Client: The target is an Mrr domain-containing protein, a type IV restriction endonuclease family member from Glomeromycetes, and the binder is a nanobody. Both are numbered sequentially along the chain shown, not by an antibody scheme.
Target sequence: MVAEIETTSALKNKLKKTFKSPVEVFTNRIMHDETGNPIMEWDGILLCRDKVFLCECKHKISEEKLNEIVERLKEFPEKLKKAKDPEFKQLSDKELVGVACGSLFPEALKQKALEVGLIVVYPDGGRYYVGMPKKWMMSLCNFL
Starting nanobody: EVQLVESGGGLVQAGGSLRLSCVASGIILSDDLLAWYRQPPGNERDWVATIFETVIGYADSVKGRFTVSRDNAKNTLYLQMNSLEPEDTATYYCWDFNKDIWGQGTLVTVSS

The predicted pose of the binder on its target:
């Protein structure tokens, strides 16, 4: 989807600048178990240093979608243990970061997403913006 | 239109002081991580100071001499520079980290 490409590009660029490090990007990835059954899918996966960013994109962000992302993040470590794919097995020792992406992203829901630790990605005025949780920004004050 | 505009630069004697301002239009700065950078002539852009809410960071070279602050009512970021040294000569830029927007810079020249 066009929105997925634009959001992953914006996030990639922000992460490269923030961590001064290469970012590896994968889109539309499905994890499978040993028997080949699908167990989890993410619209985008970005790798940067010791972190993996798990992206879920929607045209309009709802509170239900945000809750779903949070629950899927909680499930990810256990589902990762079942994954047969070599590319996913390498993620077990990385810090997980959830990302909510939306073309229509109400301001109140951006704040809720940030409060629960999600990165938010959204368009405004022809550009895509990346919002980060406060804890992240406080820790970056002496790093940048 | 969204922009950041620095002002307050100029020529000053060593030991002197300047106060730089960065005024935002088209965006609100109050919730953002903001920073000052400087680019000495012929050199790379160097970090100077960062402010986010109550957390402030400074480069070692300016600690104790420079103070970053913001006035949310005026949508403005400040840099108070005291005890200026010739090595502080640079073009100073403000940066909004959240929106990834830079100002065009203001030149500070410190003469001996």
């Amino acid at each position: 989807m066009v929105a997925e490409i634009e959001t992953t590009s914006a996030l990639k660029n922000k992460l490269k600048k923030t961590f001064k490090s290469p970012v590896e990007v994968f889109t539309n990835r499905i994890m499978h178990d040993e028997t080949g059954n699908p167990i989890m899918e993410w619209d985008g996966i970005l790798l940067c240093r010791d972190k993996v960013f798990l992206c879920e994109c929607k045209h309009k962000i709802s509170e239900e979608k945000l809750n779903e992302i949070v629950e899927r993040l909680k499930e990810f470590p256990e589902k990762l243990k079942k994954a047969k794919d070599p590319e996913f097995k390498q993620l077990s020792d990385k810090e997980l970061v959830g990302v909510a992406c939306g073309s229509l992203f109400p301001e109140a829901l951006k704040q809720k997403a940030l409060e629960v630790g999600l990165i938010v990605v959204y368009p405004d005025g022809g550009r895509y913006y990346v919002g980060m949780p406060k804890k992240w920004m406080m820790s970056l004050c002496n790093f940048l | 239109e969204v922009q950041l505009v620095e002002s307050g630069g100029g020529l000053v004697q060593a030991g002197g002081s300047l106060r730089l301002s960065c005024v935002a239009s088209g965006i609100i700065l109050s919730d953002d991580l903001l920073a000052w950078y400087r680019q000495p002539p012929g050199n790379e852009r160097d970090w100077v100071a960062t402010i986010f809410e109550t957390v402030i960071g400074y480069a070692d070279s300016v600690k104790g001499r420079f103070t970053v602050s913001r006035d949310n009512a005026k949508n403005t970021l400040y840099l108070q520079m005291n005890s200026l040294e010739p090595e502080d000569t640079a073009t100073y830029y403000c940066w909004d980290f959240n929106k990834d927007i830079w100002g065009q810079g203001t030149l500070v020249t410190v003469s001996s």
How does the starting design sit?

Consultant: Its three loops cover a helix and a neighbouring strand of the target. In the first loop, Leu33 rests on the target's Met137 and Leu144; framework Trp47 also meets Leu144. In the second, Thr50 touches Cys141, Phe52 covers Lys134, Met137 and Met138, Glu53 pairs with Lys134, and Val55 meets Met138 and Cys141. In the third, Phe97 reaches Lys14 and several greasy residues, Lys99 lies on Tyr129, and Asp100 pairs with Lys17. These structures, and every binding change we discuss, come from a prediction model's view of the interface; nothing was measured in a lab.

Client: Trial 1 is D32H/I101F. The binder's Asp32 has no steady target contact, and Ile101 only grazes Arg127. I'm tempted to drop it from the panel. Would that mean missing a better binder?

Consultant: Yes, keep it; it is predicted to bind better and becomes the best design so far. Yet neither His32 nor Phe101 shows a steady target contact, so the contacts don't explain the gain.

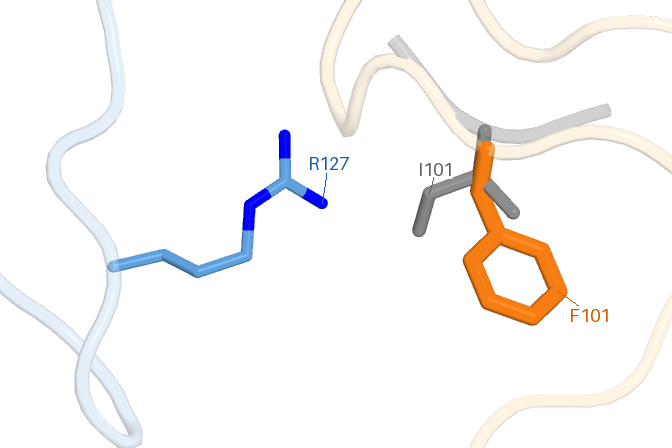
Close-up of I101F, with the old side chain in gray, the new one in orange and the target's Arg127 in blue. These views use one predicted model apiece and draw its polar contacts as dashes; only those that persist from model to model count as bonds in the text.

Client: Trial 2 adds L33Y/I56S. Leu33 sits on the target's Met137 and Leu144, while Ile56 grazes Asn142. Would this likely compromise the binder's hold?

Consultant: Yes, badly, by prediction; the best design so far stays. The model gives no reliable placement, so new contacts can't be read. Tyrosine is bulkier and more polar than leucine, which may suit this greasy spot poorly, though I56S could share the blame.

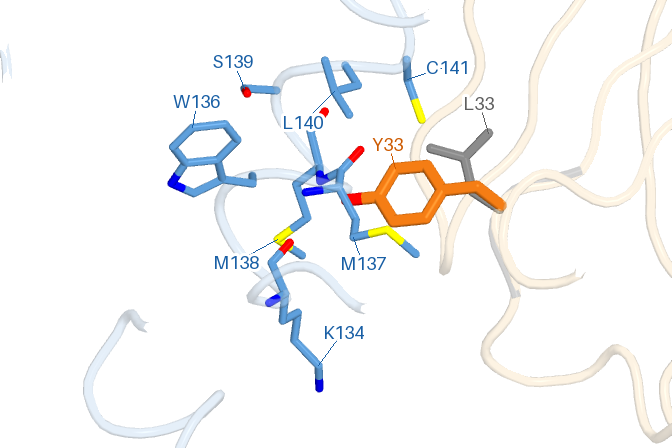
Close-up of L33Y, laid onto the earlier design's pose, near the target's Met137, Leu140 and Cys141.

Client: Trial 3 is L33Y/I51L, again replacing Leu33 on Met137 and Leu144, plus Ile51, which brushes the target's Cys141. Does this variant hold on more tightly?

Consultant: Seemingly not; its predicted grip loosens greatly, and the mutations aren't carried forward. Again the pose is too uncertain to read. Isoleucine to leucine is a mild swap, so Tyr33 is the likelier problem, but neither mutation is tested alone.

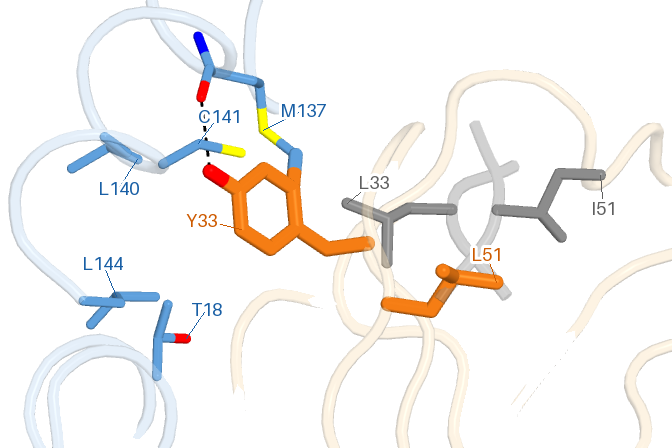
Close-up of L33Y/I51L beside the target's Met137, Leu140, Cys141 and Leu144.

Client: Trial 4 is N98Y/K99I. In the best design so far, the binder's Asn98 lightly touches Lys14, Tyr129 and Met137; Lys99 forms a salt bridge with Asp124 and lies on Tyr129. Tell me whether this affects how the binder binds the target.

Consultant: It seems to: predicted binding weakens severely, so the best design stays as it was. No trustworthy new contacts emerge. Isoleucine has no charge to offer Asp124, a plausible part of the loss, with N98Y's share unknown.

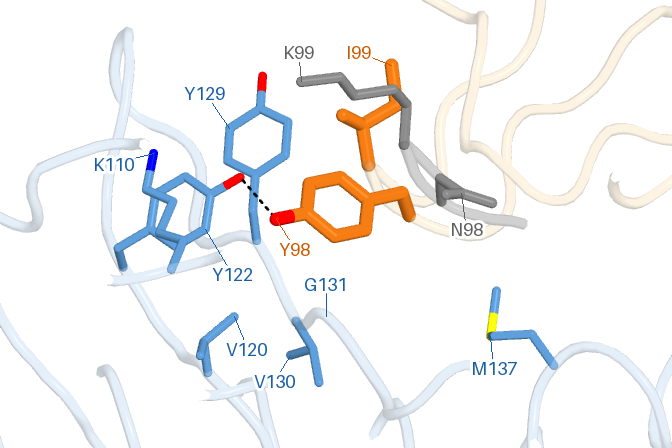
Close-up of N98Y/K99I around the target's Tyr122, Tyr129, Val130 and Met137.

Client: Trial 5 is F52H/I56R. Phe52 covers the target's Lys134, Met137 and Met138; Ile56 grazes Asn142. I'm tempted to drop it. Would we miss a better binder?

Consultant: No, drop it; binding is predicted to decline sharply, and the best design so far is kept. The modelled pose is unclear. Histidine is smaller and more polar than phenylalanine, so it probably covers the methionines less well, but Arg56 may contribute too.

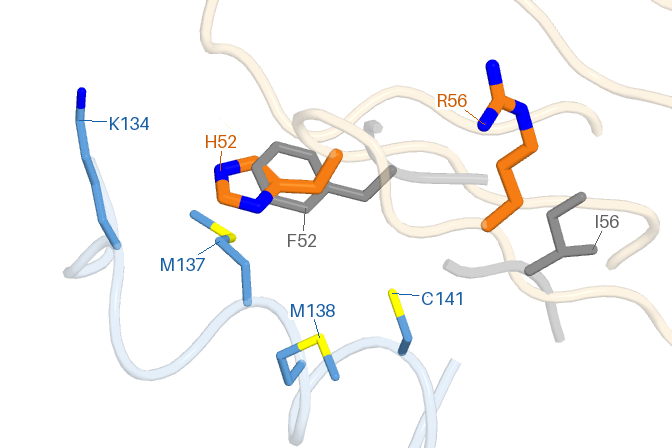
Close-up of F52H/I56R near the target's Lys134, Met137, Met138 and Cys141.

Client: Trial 6 is V55S/K99Y. Val55 touches the target's Met138 and Cys141; Lys99 pairs with Asp124 and lies on Tyr129. Would this likely compromise the hold?

Consultant: Unlikely; the hold is expected to tighten, and this becomes the best design so far. Ser55 keeps both of Val55's contacts. Tyr99 swaps the salt bridge for a hydrogen bond to Asp124 and still lies on Tyr129. An aromatic, polar side chain plausibly suits both neighbours, though the two mutations aren't separated. Elsewhere, Thr50 gains Leu144 and Asn98 gains firmer contact with Tyr129, while the binder's Asp31 comes near Glu107, a like charge.

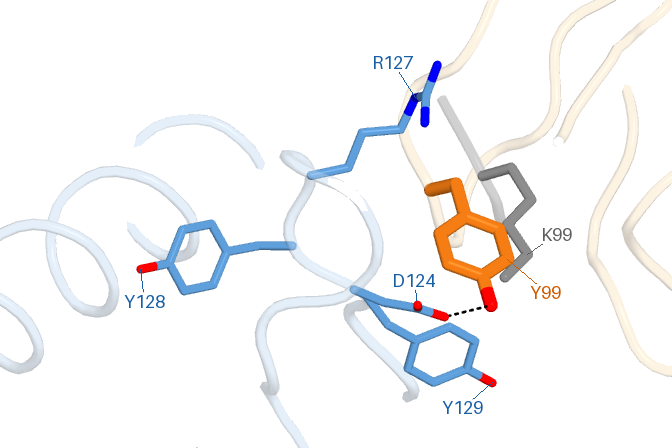
Close-up of K99Y with the target's Asp124, Arg127, Tyr128 and Tyr129.

Client: Trial 7 is D31G/L33A/T50F/I51V. Asp31 lies near the target's Glu107, Leu33 rests on Met137 and Leu140, Thr50 on Cys141 and Leu144, and Ile51 grazes Cys141. Does this variant hold on more tightly?

Consultant: Seemingly not; its predicted grip loosens greatly, and the previous best stands. Phe50 adds Leu140 to Thr50's contacts, and Ser55 hydrogen-bonds to Met138's backbone but loses Cys141. Ala33 merely grazes Met137, while Gly31 and Val51 have no steady contact. Alanine is probably too small to replace Leu33's coverage, though four mutations came together.

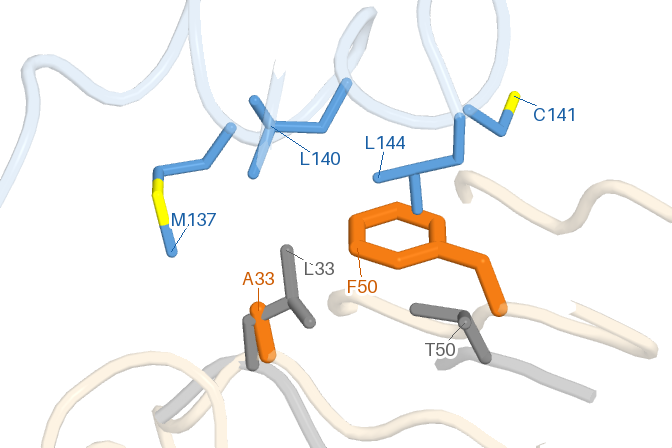
Close-up of T50F/L33A beside the target's Met137, Leu140, Cys141 and Leu144.

Client: Trial 8 is F52L/F101D. Phe52 covers the target's Lys134, Met137 and Met138, and Phe101 now lies on Arg127. Tell me whether this affects binding.

Consultant: It seems to: binding is predicted to weaken markedly, so neither mutation is kept. Asp101 forms a salt bridge with Arg127, but Leu52 loses Lys134, and Ser55 loses Cys141. The smaller, non-aromatic Leu52 may cover too little, and the new salt bridge evidently doesn't compensate.

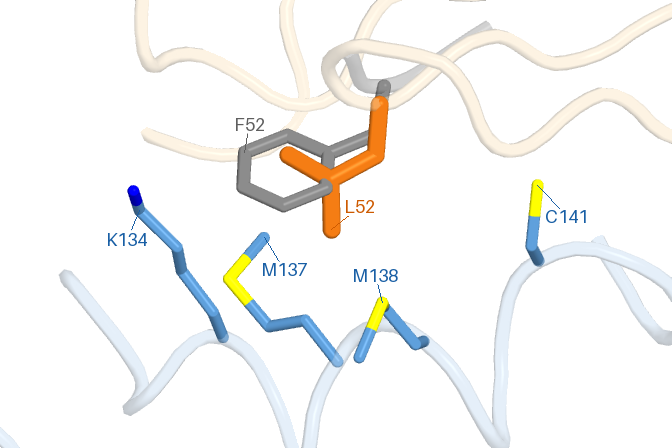
Close-up of F52L with the target's Lys134, Met137, Met138 and Cys141.

Client: Trial 9 is S55K/I56T/Y99K/F101I. Ser55 touches the target's Met138 and Cys141, Ile56 grazes Cys141 and Asn142, Tyr99 bonds to Asp124 and lies on Tyr129, and Phe101 lies on Arg127. I'm tempted to drop it. Would we miss a better binder?

Consultant: No, drop it; predicted binding falls steeply and the best design so far stays. Lys55 keeps its neighbours and hydrogen-bonds to Met138's backbone. But Lys99 keeps only Tyr129, Ile101 and Thr56 barely touch the target, and Thr50 and Asn98 lose contacts too. Losing two aromatic side chains from the third loop likely hurts, though the mutations can't be untangled.

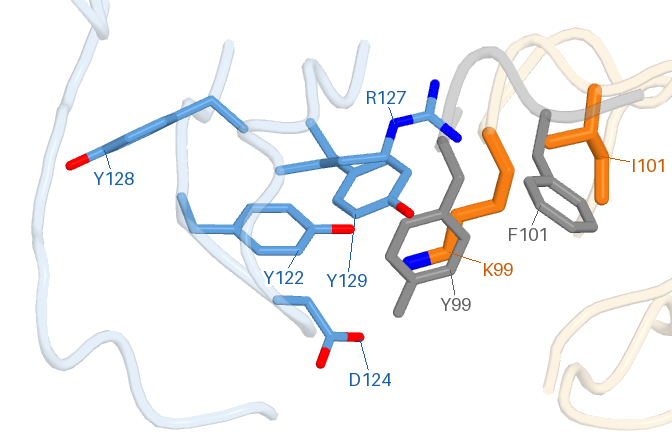
Close-up of Y99K/F101I near the target's Asp124, Arg127 and Tyr129.

Client: Trial 10 is D31E/F52R. Asp31 sits near the target's Glu107, a like charge, and Phe52 covers Lys134, Met137 and Met138. Would this likely compromise the hold?

Consultant: Yes, heavily, according to the model; the best design is unchanged. The pose is too doubtful to describe. Arg52 would bring positive charge towards Lys134, a likely clash of like charges, while D31E keeps the negative charge and its effect is unclear.

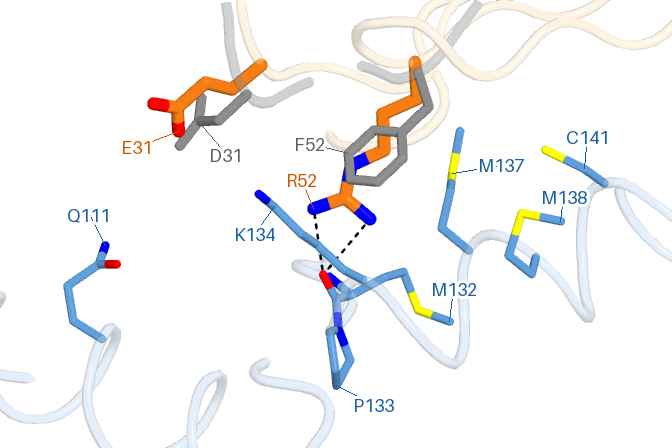
Close-up of F52R/D31E around the target's Gln111, Lys134, Met137 and Met138.

Client: Trial 11 is D31W/F97Y/N98R/Y99S. Asp31 lies near the target's Glu107. Phe97 bonds through its backbone to Lys14 and covers Met132, Met137 and Leu140. Asn98 bonds to Tyr129 and to Val130's backbone; Tyr99 meets Asp124 and Tyr129. Does this variant hold on more tightly?

Consultant: Seemingly not; a much looser grip is predicted, and nothing is carried forward. No dependable contacts can be listed. Serine is probably too small to replace Tyr99's reach, but with four mutations no single culprit can be named.

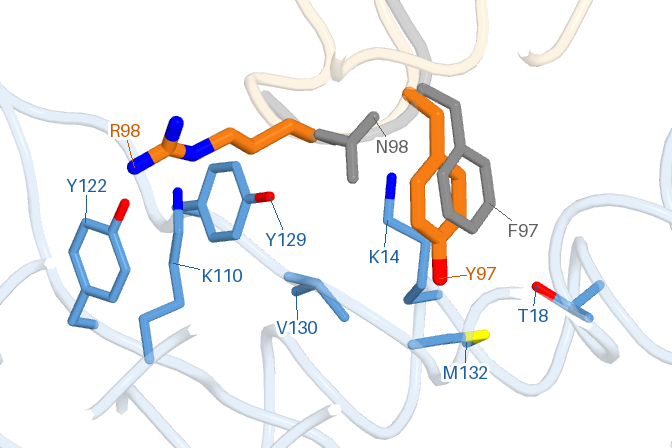
Close-up of F97Y/N98R, laid onto the earlier design's pose, near the target's Lys14, Tyr129, Val130 and Met132.

Client: Trial 12 is S55T/Y99D. Ser55 touches the target's Met138 and Cys141; Tyr99 bonds to Asp124 and lies on Tyr129. Tell me whether this affects binding.

Consultant: It seems to: a large loss is predicted, and the best design so far remains. The new pose can't be trusted in detail. Asp99 would probably repel the target's Asp124 and lacks an aromatic ring for Tyr129; S55T's part is unknown.

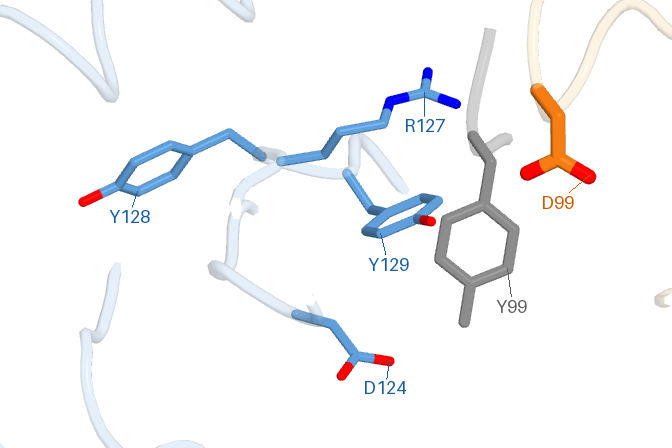
Close-up of Y99D with the target's Asp124, Arg127, Tyr128 and Tyr129.

Client: Trial 13 is L29I/T54D/Y99W/F101Y. Leu29 and Thr54 have no steady target contact; Tyr99 meets the target's Asp124 and Tyr129, and Phe101 lies on Arg127. I'm tempted to drop it. Would we miss a better binder?

Consultant: Yes, keep it; it is predicted to bind better and is the new best design so far. Trp99 spreads over Tyr122, Asp124, Arg127, Tyr128 and Tyr129, and Tyr101 stays on Arg127. Asp100's backbone also gains a hydrogen bond to Arg127. Ile29 and Asp54 still touch nothing steadily. Tryptophan's larger aromatic surface is the likeliest source of the gain, though it isn't isolated.

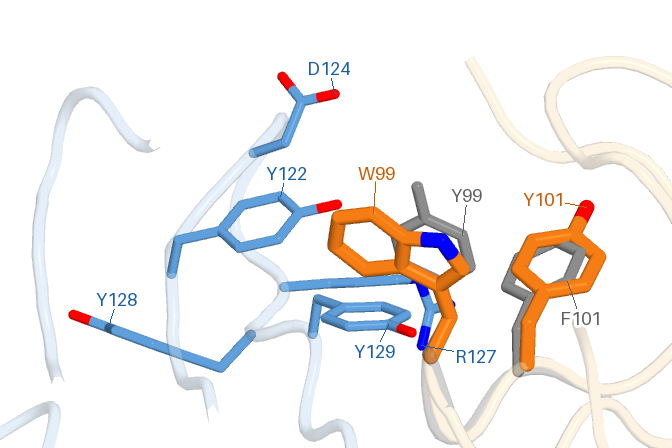
Close-up of Y99W/F101Y among the target's Tyr122, Asp124, Arg127, Tyr128 and Tyr129.

Client: Trial 14 is L33S/N98A. Leu33 covers the target's Met137, Leu140 and Leu144; Asn98 lies on Tyr129 and hydrogen-bonds to Val130's backbone. Would this likely compromise the hold?

Consultant: Yes, severely, by prediction, so the best design is retained. No clear pose emerges. Ser33 is small and polar where leucine covers greasy residues, and Ala98 cannot make the side-chain hydrogen bond; either or both may matter.

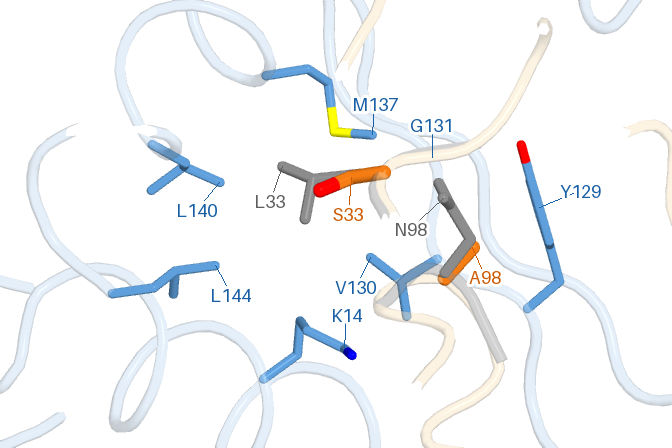
Close-up of N98A/L33S, laid onto the earlier design's pose, near the target's Tyr129, Val130, Met137 and Leu140.

Client: Trial 15 is T50W/G57I. Thr50 touches the target's Cys141, and Gly57 only grazes it. Does this variant hold on more tightly?

Consultant: Seemingly not; its grip is predicted to loosen greatly, and the best design stands. Trp50 moves to Leu144 and loses Cys141, as does Ser55, while Ile57 gains Met138 and Cys141. The added bulk may disturb a fit that already worked, but the contacts alone don't settle it.

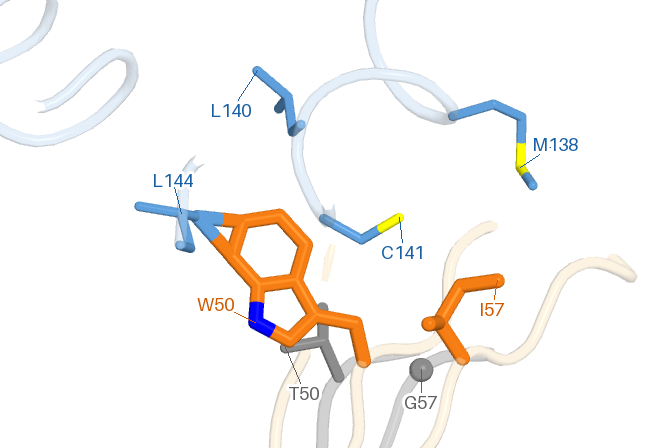
Close-up of T50W/G57I beside the target's Met138, Leu140, Cys141 and Leu144.

Client: Which design comes out on top overall?

Consultant: The one from trial 13, predicted to bind far better than the starting design, with a confident modelled interface. Whether it truly binds is unknown. Relative to the start it carries L29I, D32H, T54D, V55S, K99W and I101Y.
Final nanobody: EVQLVESGGGLVQAGGSLRLSCVASGIIISDHLLAWYRQPPGNERDWVATIFEDSIGYADSVKGRFTVSRDNAKNTLYLQMNSLEPEDTATYYCWDFNWDYWGQGTLVTVSS

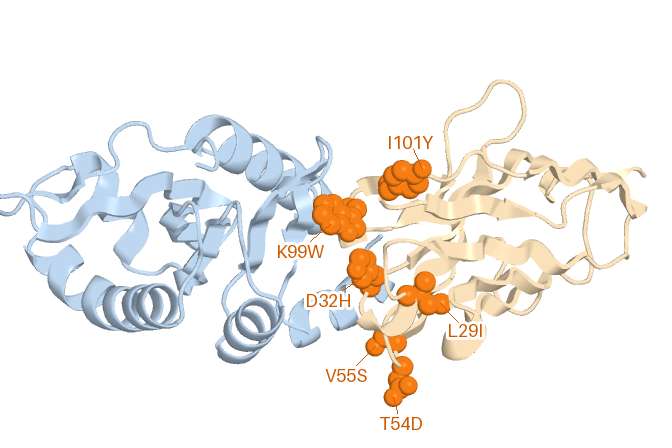
The whole final complex, with the target in pale blue, the binder in pale orange and the side chains that differ from the start as orange spheres.

Client: So what does this target want from a binder?

Consultant: The predictions favor a greasy centre flanked by well-matched polar contacts. At binder position 33, keep leucine against Met137, Leu140 and Leu144; trials with tyrosine, alanine or serine there all fare far worse. At 52, keep phenylalanine over Lys134, Met137 and Met138; histidine, leucine and arginine all appear in losing trials. Every one of those trials carries other mutations, so the lessons are strong hints, not proof.

At 99, favor a broad aromatic side chain beside Asp124 and Tyr129: tyrosine and then tryptophan appear in improved designs, while isoleucine, lysine, serine and aspartate appear in losing ones. Lysine does work in the starting design, but returning to it coincides with a loss. At 101, an aromatic side chain can lie on Arg127, though its own effect is never isolated.

Keep Phe97 near Lys14 and the greasy residues, and Asn98 for Val130's backbone. Glu53 and Asp100 suit Lys134 and Lys17 by opposite charge, though neither is ever mutated. Serine works at 55, and threonine at 50 looks safer than a bulky aromatic. Avoid small or polar replacements at 33, positive charge at 52 and negative charge at 99. Don't count on one new salt bridge or extra greasy contact to rescue a disturbed interface.